The starting design was a 63-residue minibinder with three helices and an acidic tail, and it had no reliably predicted position on its target, a DUF4189 domain-containing protein from Legionella.

Target sequence: MNRYITYCFLILWGSSTSCFAVPVDLNGDYWQCTTHDATNTFWTSKSTYQKIALNFSYAKCKKNSKIPASCRTSKANCENFIAGVNVMPKWECTAFDKEAFVWTSNRYRHREDAALAALAYCKQKSPIPDTCYINLISCMNKQAL

Starting binder sequence: VSASDKEPISKAEFSALLIEAIDEAESEAEVLAGFARIAERHGYSERQVYEWFEDGDDDDYEQ

This is the structural model for those sequences.
């Protein structure tokens, strides 16, 4: 179905050169998984299958780590990409103080982490930090905007 | 001869062989080639290997 691959030797997008642009393959659908060891060195693998990506990253860690017995990973260390886009959730939450100033978190994979980050940001920056609160309705999933 | 390929291996033994093929490979293509050899040797179809991928069973290496 996506059997054609046209190689010209250049990077895809700058394609003012005629005849190259690699139409990738493979739809850009894949899993990317990461394994780490006790020294916080990471090994990452991609595959069309989550289990392969997960286990391949673990095998890389076991082969290359200075401390192979410390290699750790799980499915939580995997991200899914569809058409090249990371489809895992990316949450932003907003915290408020009683004067209605707002502090918006960075993006987090889990909504609860975004909420805690927004609250922490409010408590750090608000002149009245004891009035900081979060309403989870203020959280937004930003993955595909 | 006969069905001296023995009994079908358990799902756990099958998973362990698949993991071993992953450990030995240097690319996804080598992984899939190893999977094909294991499936053929033990009488599994390609779809049965795919079902192993879709199974929610855990190979997590947590902690």
């Amino acid at each position: 179905m996506n059997r054609y691959i046209t190689y010209c030797f250049l990077i895809l997008w700058g394609s003012s050169t005629s005849c190259f642009a690699v139409p990738v393959d493979l739809n850009g659908d894949y899993w990317q998984c990461t394994t780490h060891d006790a020294t916080n060195t990471f090994w990452t693998s991609k595959s069309t299958y989550q289990k392969i990506a997960l286990n391949f990253s673990y095998a890389k860690c076991k082969k290359n780590s200075k401390i192979p017995a410390s290699c750790r990973t799980s499915k939580a260390n995997c991200e899914n990409f569809i058409a090249g886009v990371n489809v895992m959730p990316k949450w932003e939450c907003t915290a408020f103080d009683k004067e209605a100033f707002v502090w918006t978190s960075n993006r987090y994979r889990h909504r609860e982490d975004a909420a805690l980050a927004a609250l922490a940001y409010c408590k750090q920056k608000s002149p009245i930090p004891d009035t900081c609160y979060i309403n989870l309705i203020s959280c937004m999933n930003k993955q595909a905007l | 001869v006969s069905a001296s390929d023995k009994e079908p291996i358990s799902k756990a033994e099958f998973s362990a062989l698949l993991i071993e093929a992953i450990d030995e490979a240097e690319s996804e293509a080598e992984v899939l080639a190893g999977f094909a050899r294991i499936a053929e040797r033990h009488g599994y179809s390609e779809r049965q290997v795919y079902e192993w991928f879709e199974d929610g069973d855990d190979d997590d290496y947590e902690q």

All structures and binding outcomes described here were computed, and none was tested by experiment. Each variant carried substitutions in the binder and was made from, and compared with, the best design so far.

As a result of Glu28Lys, Phe35Asn and Asp59Asn, predicted affinity decreased. These substitutions reversed a charge and removed an aromatic ring in helix 2, and neutralized one acid in the tail. Neither this variant nor the starting design could be placed with confidence, so no contact explained the decline.

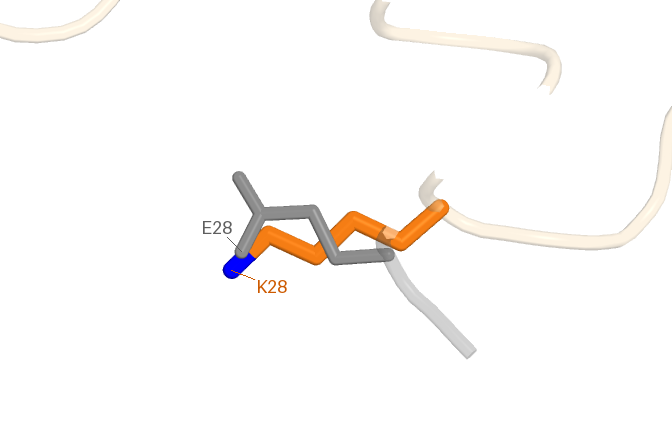
Glu28Lys, with the old binder laid onto the new pose; close-ups show the old side chain in gray, the new one in orange and target residues in blue, though none lies close enough to appear here. Dashes in these pictures mark polar contacts in a single prediction; some don't hold up in repeat predictions, and the text doesn't count them.

Against the target, the Glu28Gln and Gln63Glu form was predicted to perform worse than the starting design. The pair in effect moved a negative charge from helix 2 to the end of the tail, and the binding mode remained unresolved.

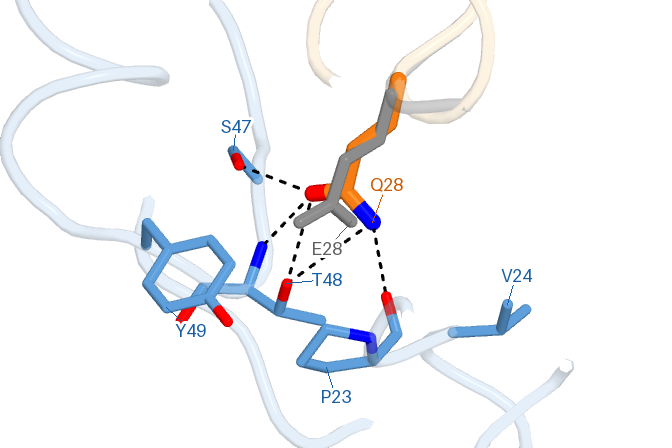
Glu28Gln near target Ser47, Thr48 and Tyr49, with the old binder laid onto the new pose.

The next variant carried Ala33Glu, Trp52Arg and Phe53Met, and its computed affinity worsened. It added an acid to helix 2 and removed two adjacent aromatic side chains from helix 3. Losing nonpolar surface may have mattered, but there was no dependable pose against which to check that inference.

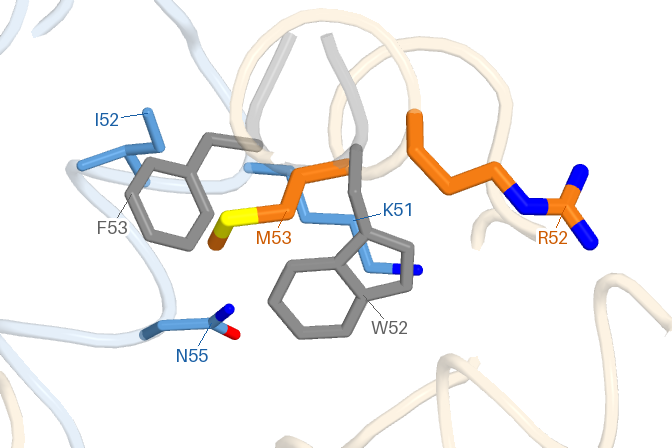
Trp52Arg and Phe53Met near target Lys51, Ile52 and Asn55, with the old binder laid onto the new pose.

After Asp23Gln and Ala25Ser, the modelled interface was plausibly more stable. The binder now took a defined position along a target helix, where Gln23 in helix 1 rested against target Ala59 and Ser25 in the following loop grazed target Phe56. A longer, neutral amide may suit this largely nonpolar patch better than a short carboxylate, which is costly to shield from water, although the two substitutions were not tested apart. Both were carried forward.

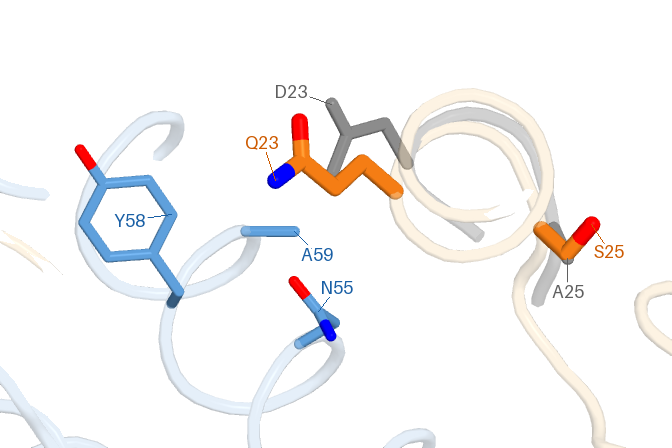
Asp23Gln and Ala25Ser with target Asn55, Tyr58 and Ala59, the old binder overlaid on the new pose.

With Ala33Pro, Asp55Met and Gln63Met, predicted affinity fell. Ala33 had made no persistent contact, while Asp55 and Gln63 had only brushed target Lys51 and Arg72, respectively. The variant nevertheless lost its defined placement. Proline lacks the backbone hydrogen that a helix needs and may have distorted helix 2, but the methionines could also have contributed.

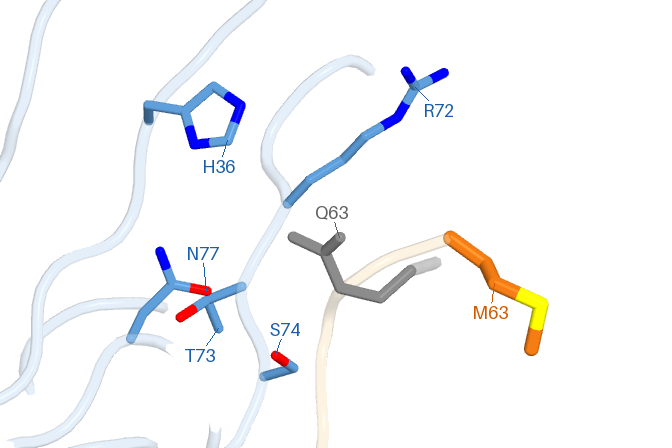
Gln63Met near target Arg72, Thr73 and Ser74, with the variant laid onto the earlier design's pose.

The Glu40Ile and Asp60His form performed worse in the prediction than the best design so far. Ile40 in helix 2 reached target Trp13 and Gly14, whereas the glutamate had had no lasting partner. In the tail, Asp60 had lain against target Ser74 and hydrogen-bonded to the backbone of target Lys75, and histidine kept neither interaction. The new contact apparently did not make up for the loosened tail.

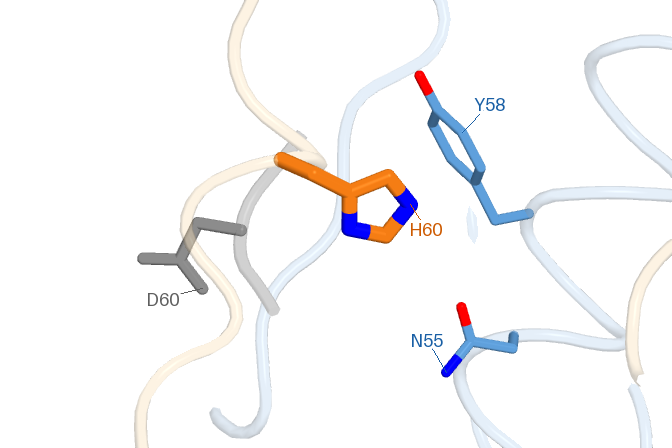
Asp60His with target Asn55 and Tyr58, the old binder overlaid on the new pose.

Glu28Pro and Tyr61Trp were introduced together, and computed affinity worsened sharply. Glu28 had hydrogen-bonded to target Ser47 and Thr48 and leaned on target Thr48 and Tyr49. Tyr61 had fitted among target Asn55, Tyr58 and Thr73, with a hydrogen bond to that asparagine and a backbone pairing with that threonine. The variant could not be positioned reliably. Proline offers no polar side chain, and tryptophan is bulkier than tyrosine and lacks its hydroxyl, so either could have removed an anchor.

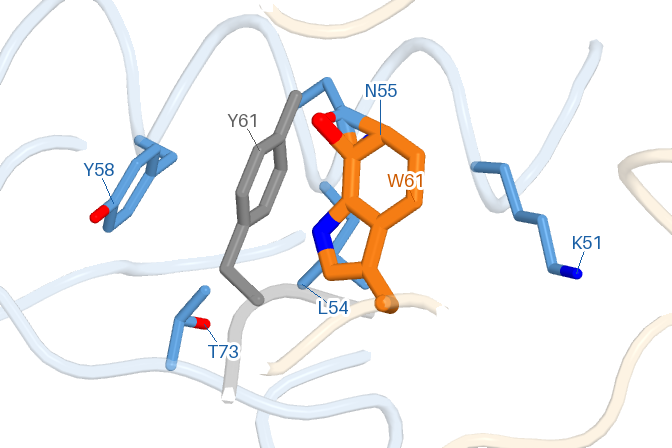
Tyr61Trp among target Leu54, Asn55, Tyr58 and Thr73.

The predicted interface after Phe35Tyr and Asp59Gln was plausibly much less stable. Asp59 had formed a salt bridge with target Lys51 and also touched target Leu54, while Phe35 had had no regular contact with the target. No clear binding mode survived. Glutamine cannot form that salt bridge, and the added hydroxyl at position 35 may have disturbed the binder's own packing, but the two effects could not be separated.

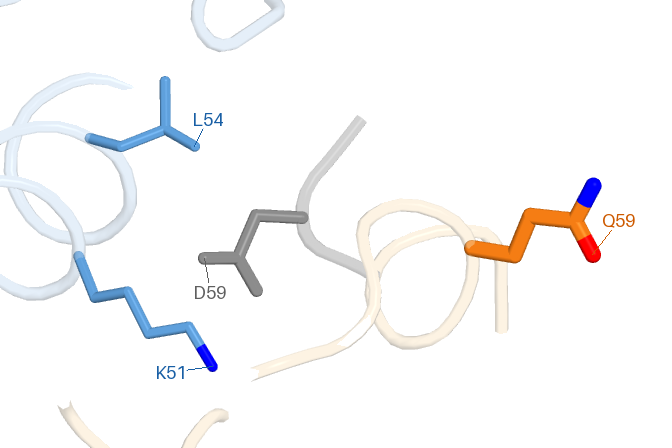
Asp59Gln beside target Lys51 and Leu54, with the variant laid onto the earlier design's pose.

As a result of Glu28Leu and Glu46Leu, expected affinity decreased. The binder's placement again became uncertain. Glu46 in helix 3 had had no consistent target partner, so the more evident cost lay at position 28, where leucine could not reproduce the hydrogen bonds to target Ser47 and Thr48.

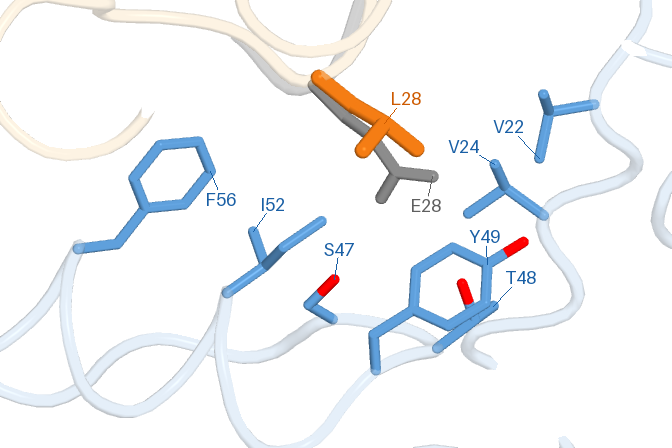
Glu28Leu near target Ser47, Thr48, Tyr49 and Ile52.

Against the target, the Glu28Val and Val31Met form was predicted to perform far worse than the best design so far. Val31 in helix 2 had nestled against target Ile52 and Phe56, and the variant had no trustworthy pose. The longer methionine may have crowded that site, while valine at position 28 gave up the glutamate's hydrogen bonding and is less suited to a helix.

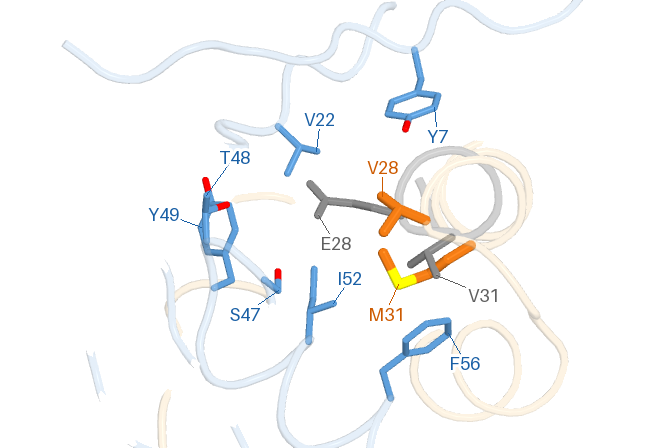
Glu28Val and Val31Met with target Ser47, Thr48, Ile52 and Phe56.

The next variant combined Ala29Glu with Phe53Leu, and its computed affinity improved. Leu53 in helix 3 met target Tyr49 and Ile52 just as the phenylalanine had, and position 29 still lacked a stable contact. The gains appeared elsewhere, as Gln23 formed a hydrogen bond to target Asn55 and binder Tyr50 reached target Tyr49. A smaller hydrophobic side chain may have let the helices seat more closely, though a contribution from Glu29 was not excluded. Both substitutions were retained.

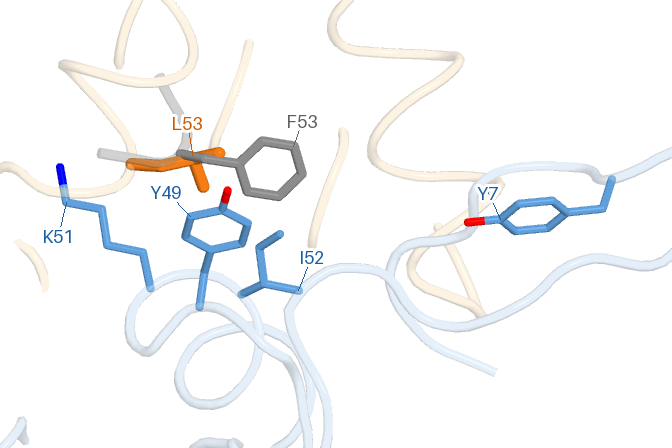
Phe53Leu with target Tyr7, Tyr49, Lys51 and Ile52.

After Ser27Asp and Glu62Leu, the modelled interface was plausibly about as stable as before. Loop position 27 stayed at the edge of target Phe56. Leu62 gave up the glutamate's hydrogen bond to target Ser74 and moved against target Asn55, Tyr58 and Thr73, taking over the backbone pairing from binder Tyr61. Binder Glu26 gained a salt bridge to target Lys63, and Asp60 met target Lys75. Gains and losses appeared to cancel, and the variant was not adopted.

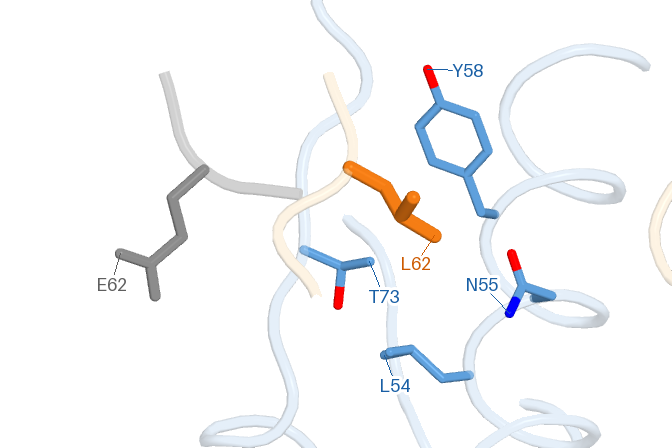
Glu62Leu near target Asn55, Tyr58 and Thr73, with the old binder laid onto the new pose.

With Gln23Asp, Leu53Phe and Tyr61Trp, predicted affinity dropped steeply. The variant reversed two retained substitutions, removing the glutamine that engaged target Asn55 and Ala59 and restoring the larger ring beside target Tyr49 and Ile52. Its position on the target was no longer well defined. Both variants containing Trp61 had now fared very poorly, which suggested that the site by target Asn55 and Thr73 preferred tyrosine, although neither isolated that change.

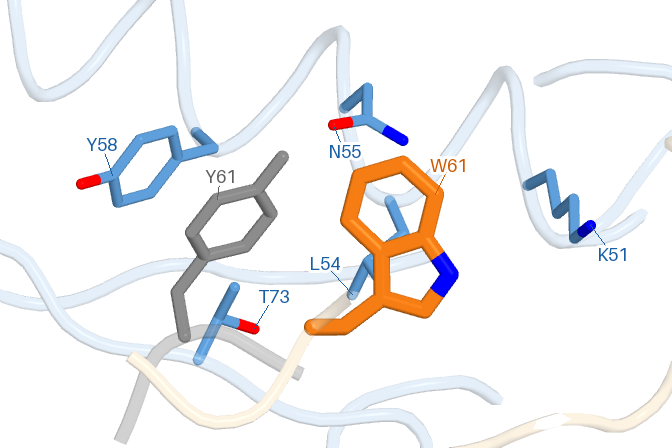
Tyr61Trp near target Asn55, Tyr58 and Thr73, with the variant laid onto the earlier design's pose.

The Glu28Tyr, Asp60Glu and Tyr61Glu form performed far worse in the prediction than the best design so far. Tyr28 kept a hydrogen bond to target Ser47 and touched target Val22 and Ile52, but lost the bonds to target Thr48. The tail largely let go, as Glu60 and Glu61 made only glancing contacts and lost the hydrogen bonds to target Lys75, Asn55 and Thr73. The binder shifted, bringing Gln23 to target Tyr58 and drawing Val31 off target Ile52. The released tail probably accounted for part of the decline.

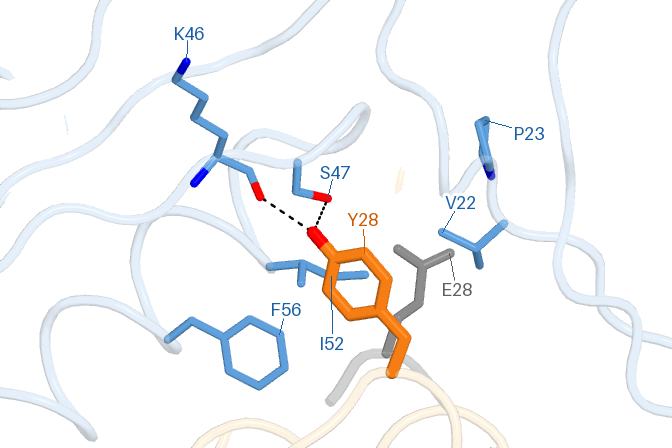
Glu28Tyr with target Val22, Ser47 and Ile52, the old binder overlaid on the new pose.

Ser25Asp and Glu28Lys came next, and computed affinity worsened greatly. Asp25 lost the serine's light touch on target Phe56, and Lys28 lay against target Tyr49 without the hydrogen bonds to target Ser47 and Thr48. In the altered pose, binder Ile19 and Phe35 reached target Asn55 and Ile52, respectively, but Gln23 left target Asn55 and Ala59, and Val31 left target Phe56. The new contacts seemed a poor exchange for the earlier fit along the target helix.

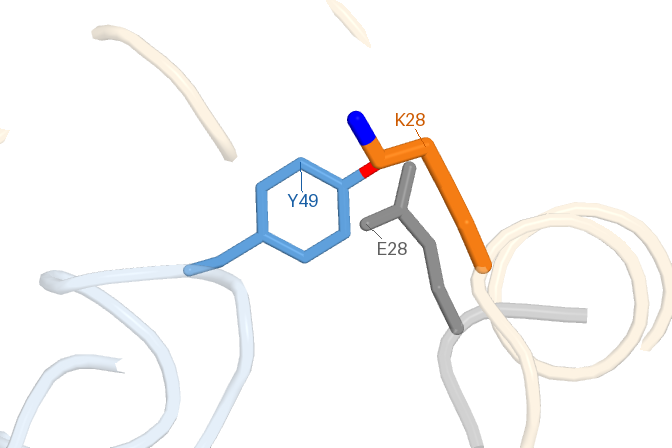
Glu28Lys beside target Tyr49, with the old binder laid onto the new pose.

The predicted interface after Gln23Lys and Glu28Trp was plausibly far less stable. Lys23 leaned on target Tyr58, and Trp28 covered target Val22, Tyr49 and Ile52, but neither retained its predecessor's hydrogen bonds. As the binder moved, Glu26 paired with target Lys63, and Glu29 and Leu32 reached target Tyr7. Meanwhile, Val31, Tyr50 and Tyr61 parted from target Ile52, Tyr49 and Tyr58, respectively. Added bulk at position 28 may have displaced useful contacts nearby.

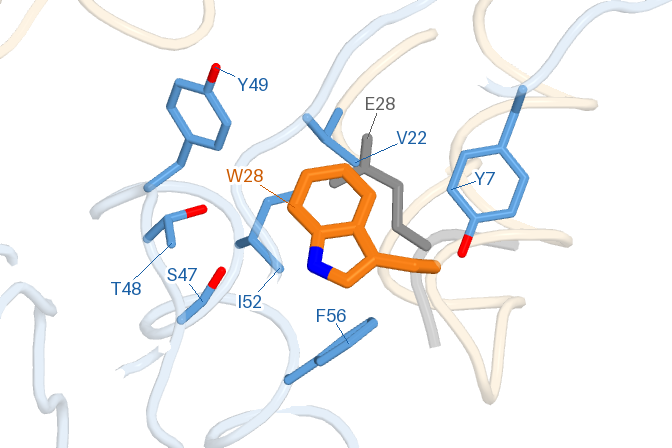
Glu28Trp among target Tyr7, Val22, Tyr49 and Ile52.

As a result of Leu32Phe, Asp58Gly and Asp59Leu, predicted affinity increased. Leu32 had made no sustained contact, whereas Phe32 entered a hydrophobic cluster of target Tyr7, Phe9, Phe20, Val22, Tyr49 and Ile52. The pose shifted so that binder Glu29, Ala33 and Phe35 met target strand residues Tyr7, Phe9 and Phe20, respectively, while Tyr50 left target Tyr49.

In the tail, Asp59 had by this stage only skimmed target Leu54 and Asn55. Leu59 instead lay against target Gln50, Lys51, Leu54 and Lys75, and formed a backbone hydrogen bond with the last of these. An acid was therefore not required here, despite the earlier result with glutamine, and leucine probably suited the nonpolar stems of the lysines. Gly58 gave up a faint contact with target Lys51 and may have helped the tail turn. The three substitutions shared the credit and were all carried forward.

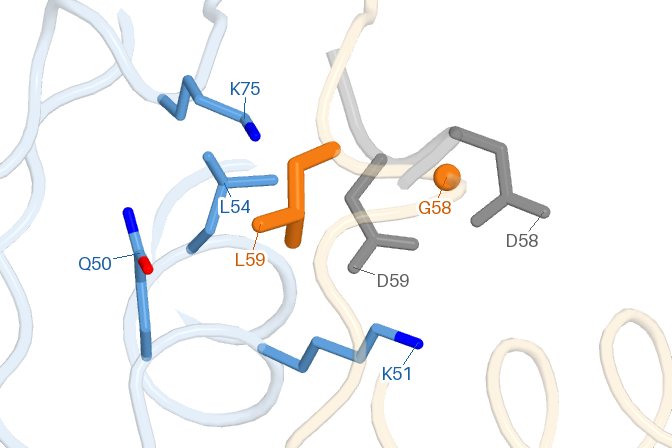
Asp58Gly and Asp59Leu with target Gln50, Lys51, Leu54 and Lys75, the old binder overlaid on the new pose.

Against the target, the Ala33Glu and Arg37Lys form was predicted to perform on a par with the best design so far. In helix 2, Glu33 rested on target Phe9 as the alanine had, and Lys37 kept the arginine's marginal contact with target Ile11. These positions appeared to tolerate the changes without gaining from them, and neither substitution was kept.

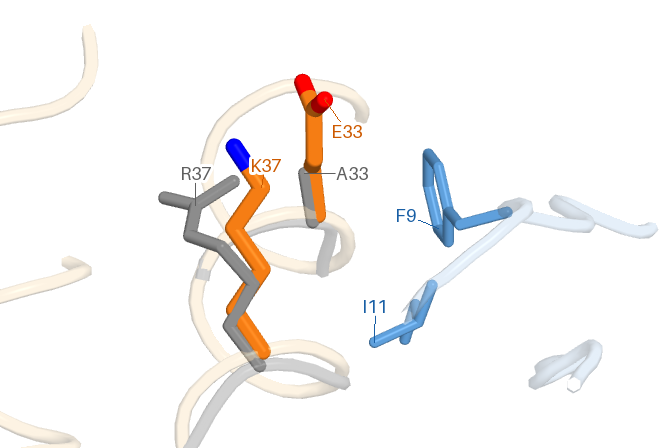
Ala33Glu and Arg37Lys beside target Phe9 and Ile11.

The best design overall carried Asp23Gln, Ala25Ser, Ala29Glu, Leu32Phe, Phe53Leu, Asp58Gly and Asp59Leu. It had a confidently modelled interface and was predicted to bind far better than the starting design.

Final binder sequence: VSASDKEPISKAEFSALLIEAIQESESEEEVFAGFARIAERHGYSERQVYEWLEDGDGLDYEQ

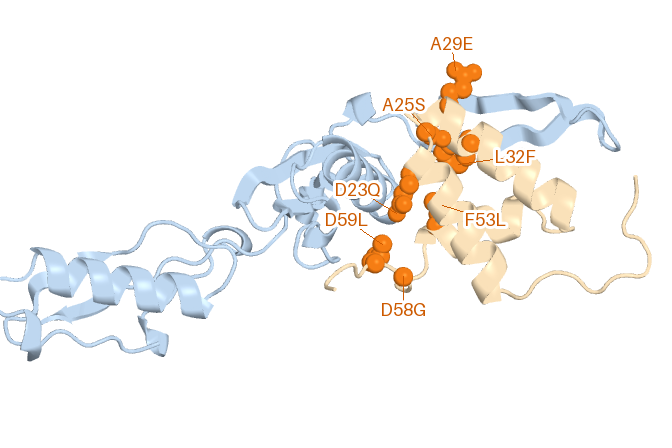
The whole final complex, with the target in pale blue, the binder in pale orange and the side chains that differ from the start as orange spheres.

Taken together, the predictions favored a binder that covered the hydrophobic surface spanning the target's strands and adjoining helix. An aromatic ring at position 32 sat at its center, supported by Phe35, Val49 and Tyr50 against target Phe20. Aliphatic side chains lined the rest, with Ile22 and Val31 on target Ile52 and Phe56, and Leu53 on target Tyr49 and Ile52. At the rim, the predictions favored a neutral amide at position 23 for target Asn55 and glutamate at position 28, whose hydrogen-bond partner in the final pose was target Tyr7. Acids at positions 26 and 55 paired with target Lys63 and Lys51.

In the tail, the favored arrangement was glycine at position 58, leucine at 59 and tyrosine at 61, the latter two combining side-chain packing with backbone hydrogen bonds to target Lys75 and Thr73. The predictions argued against replacing Glu28 or Tyr61, placing a charge at position 23, enlarging Val31 or putting proline in helix 2. Because every variant changed more than one residue, each of these preferences remained an inference from substitutions made in combination.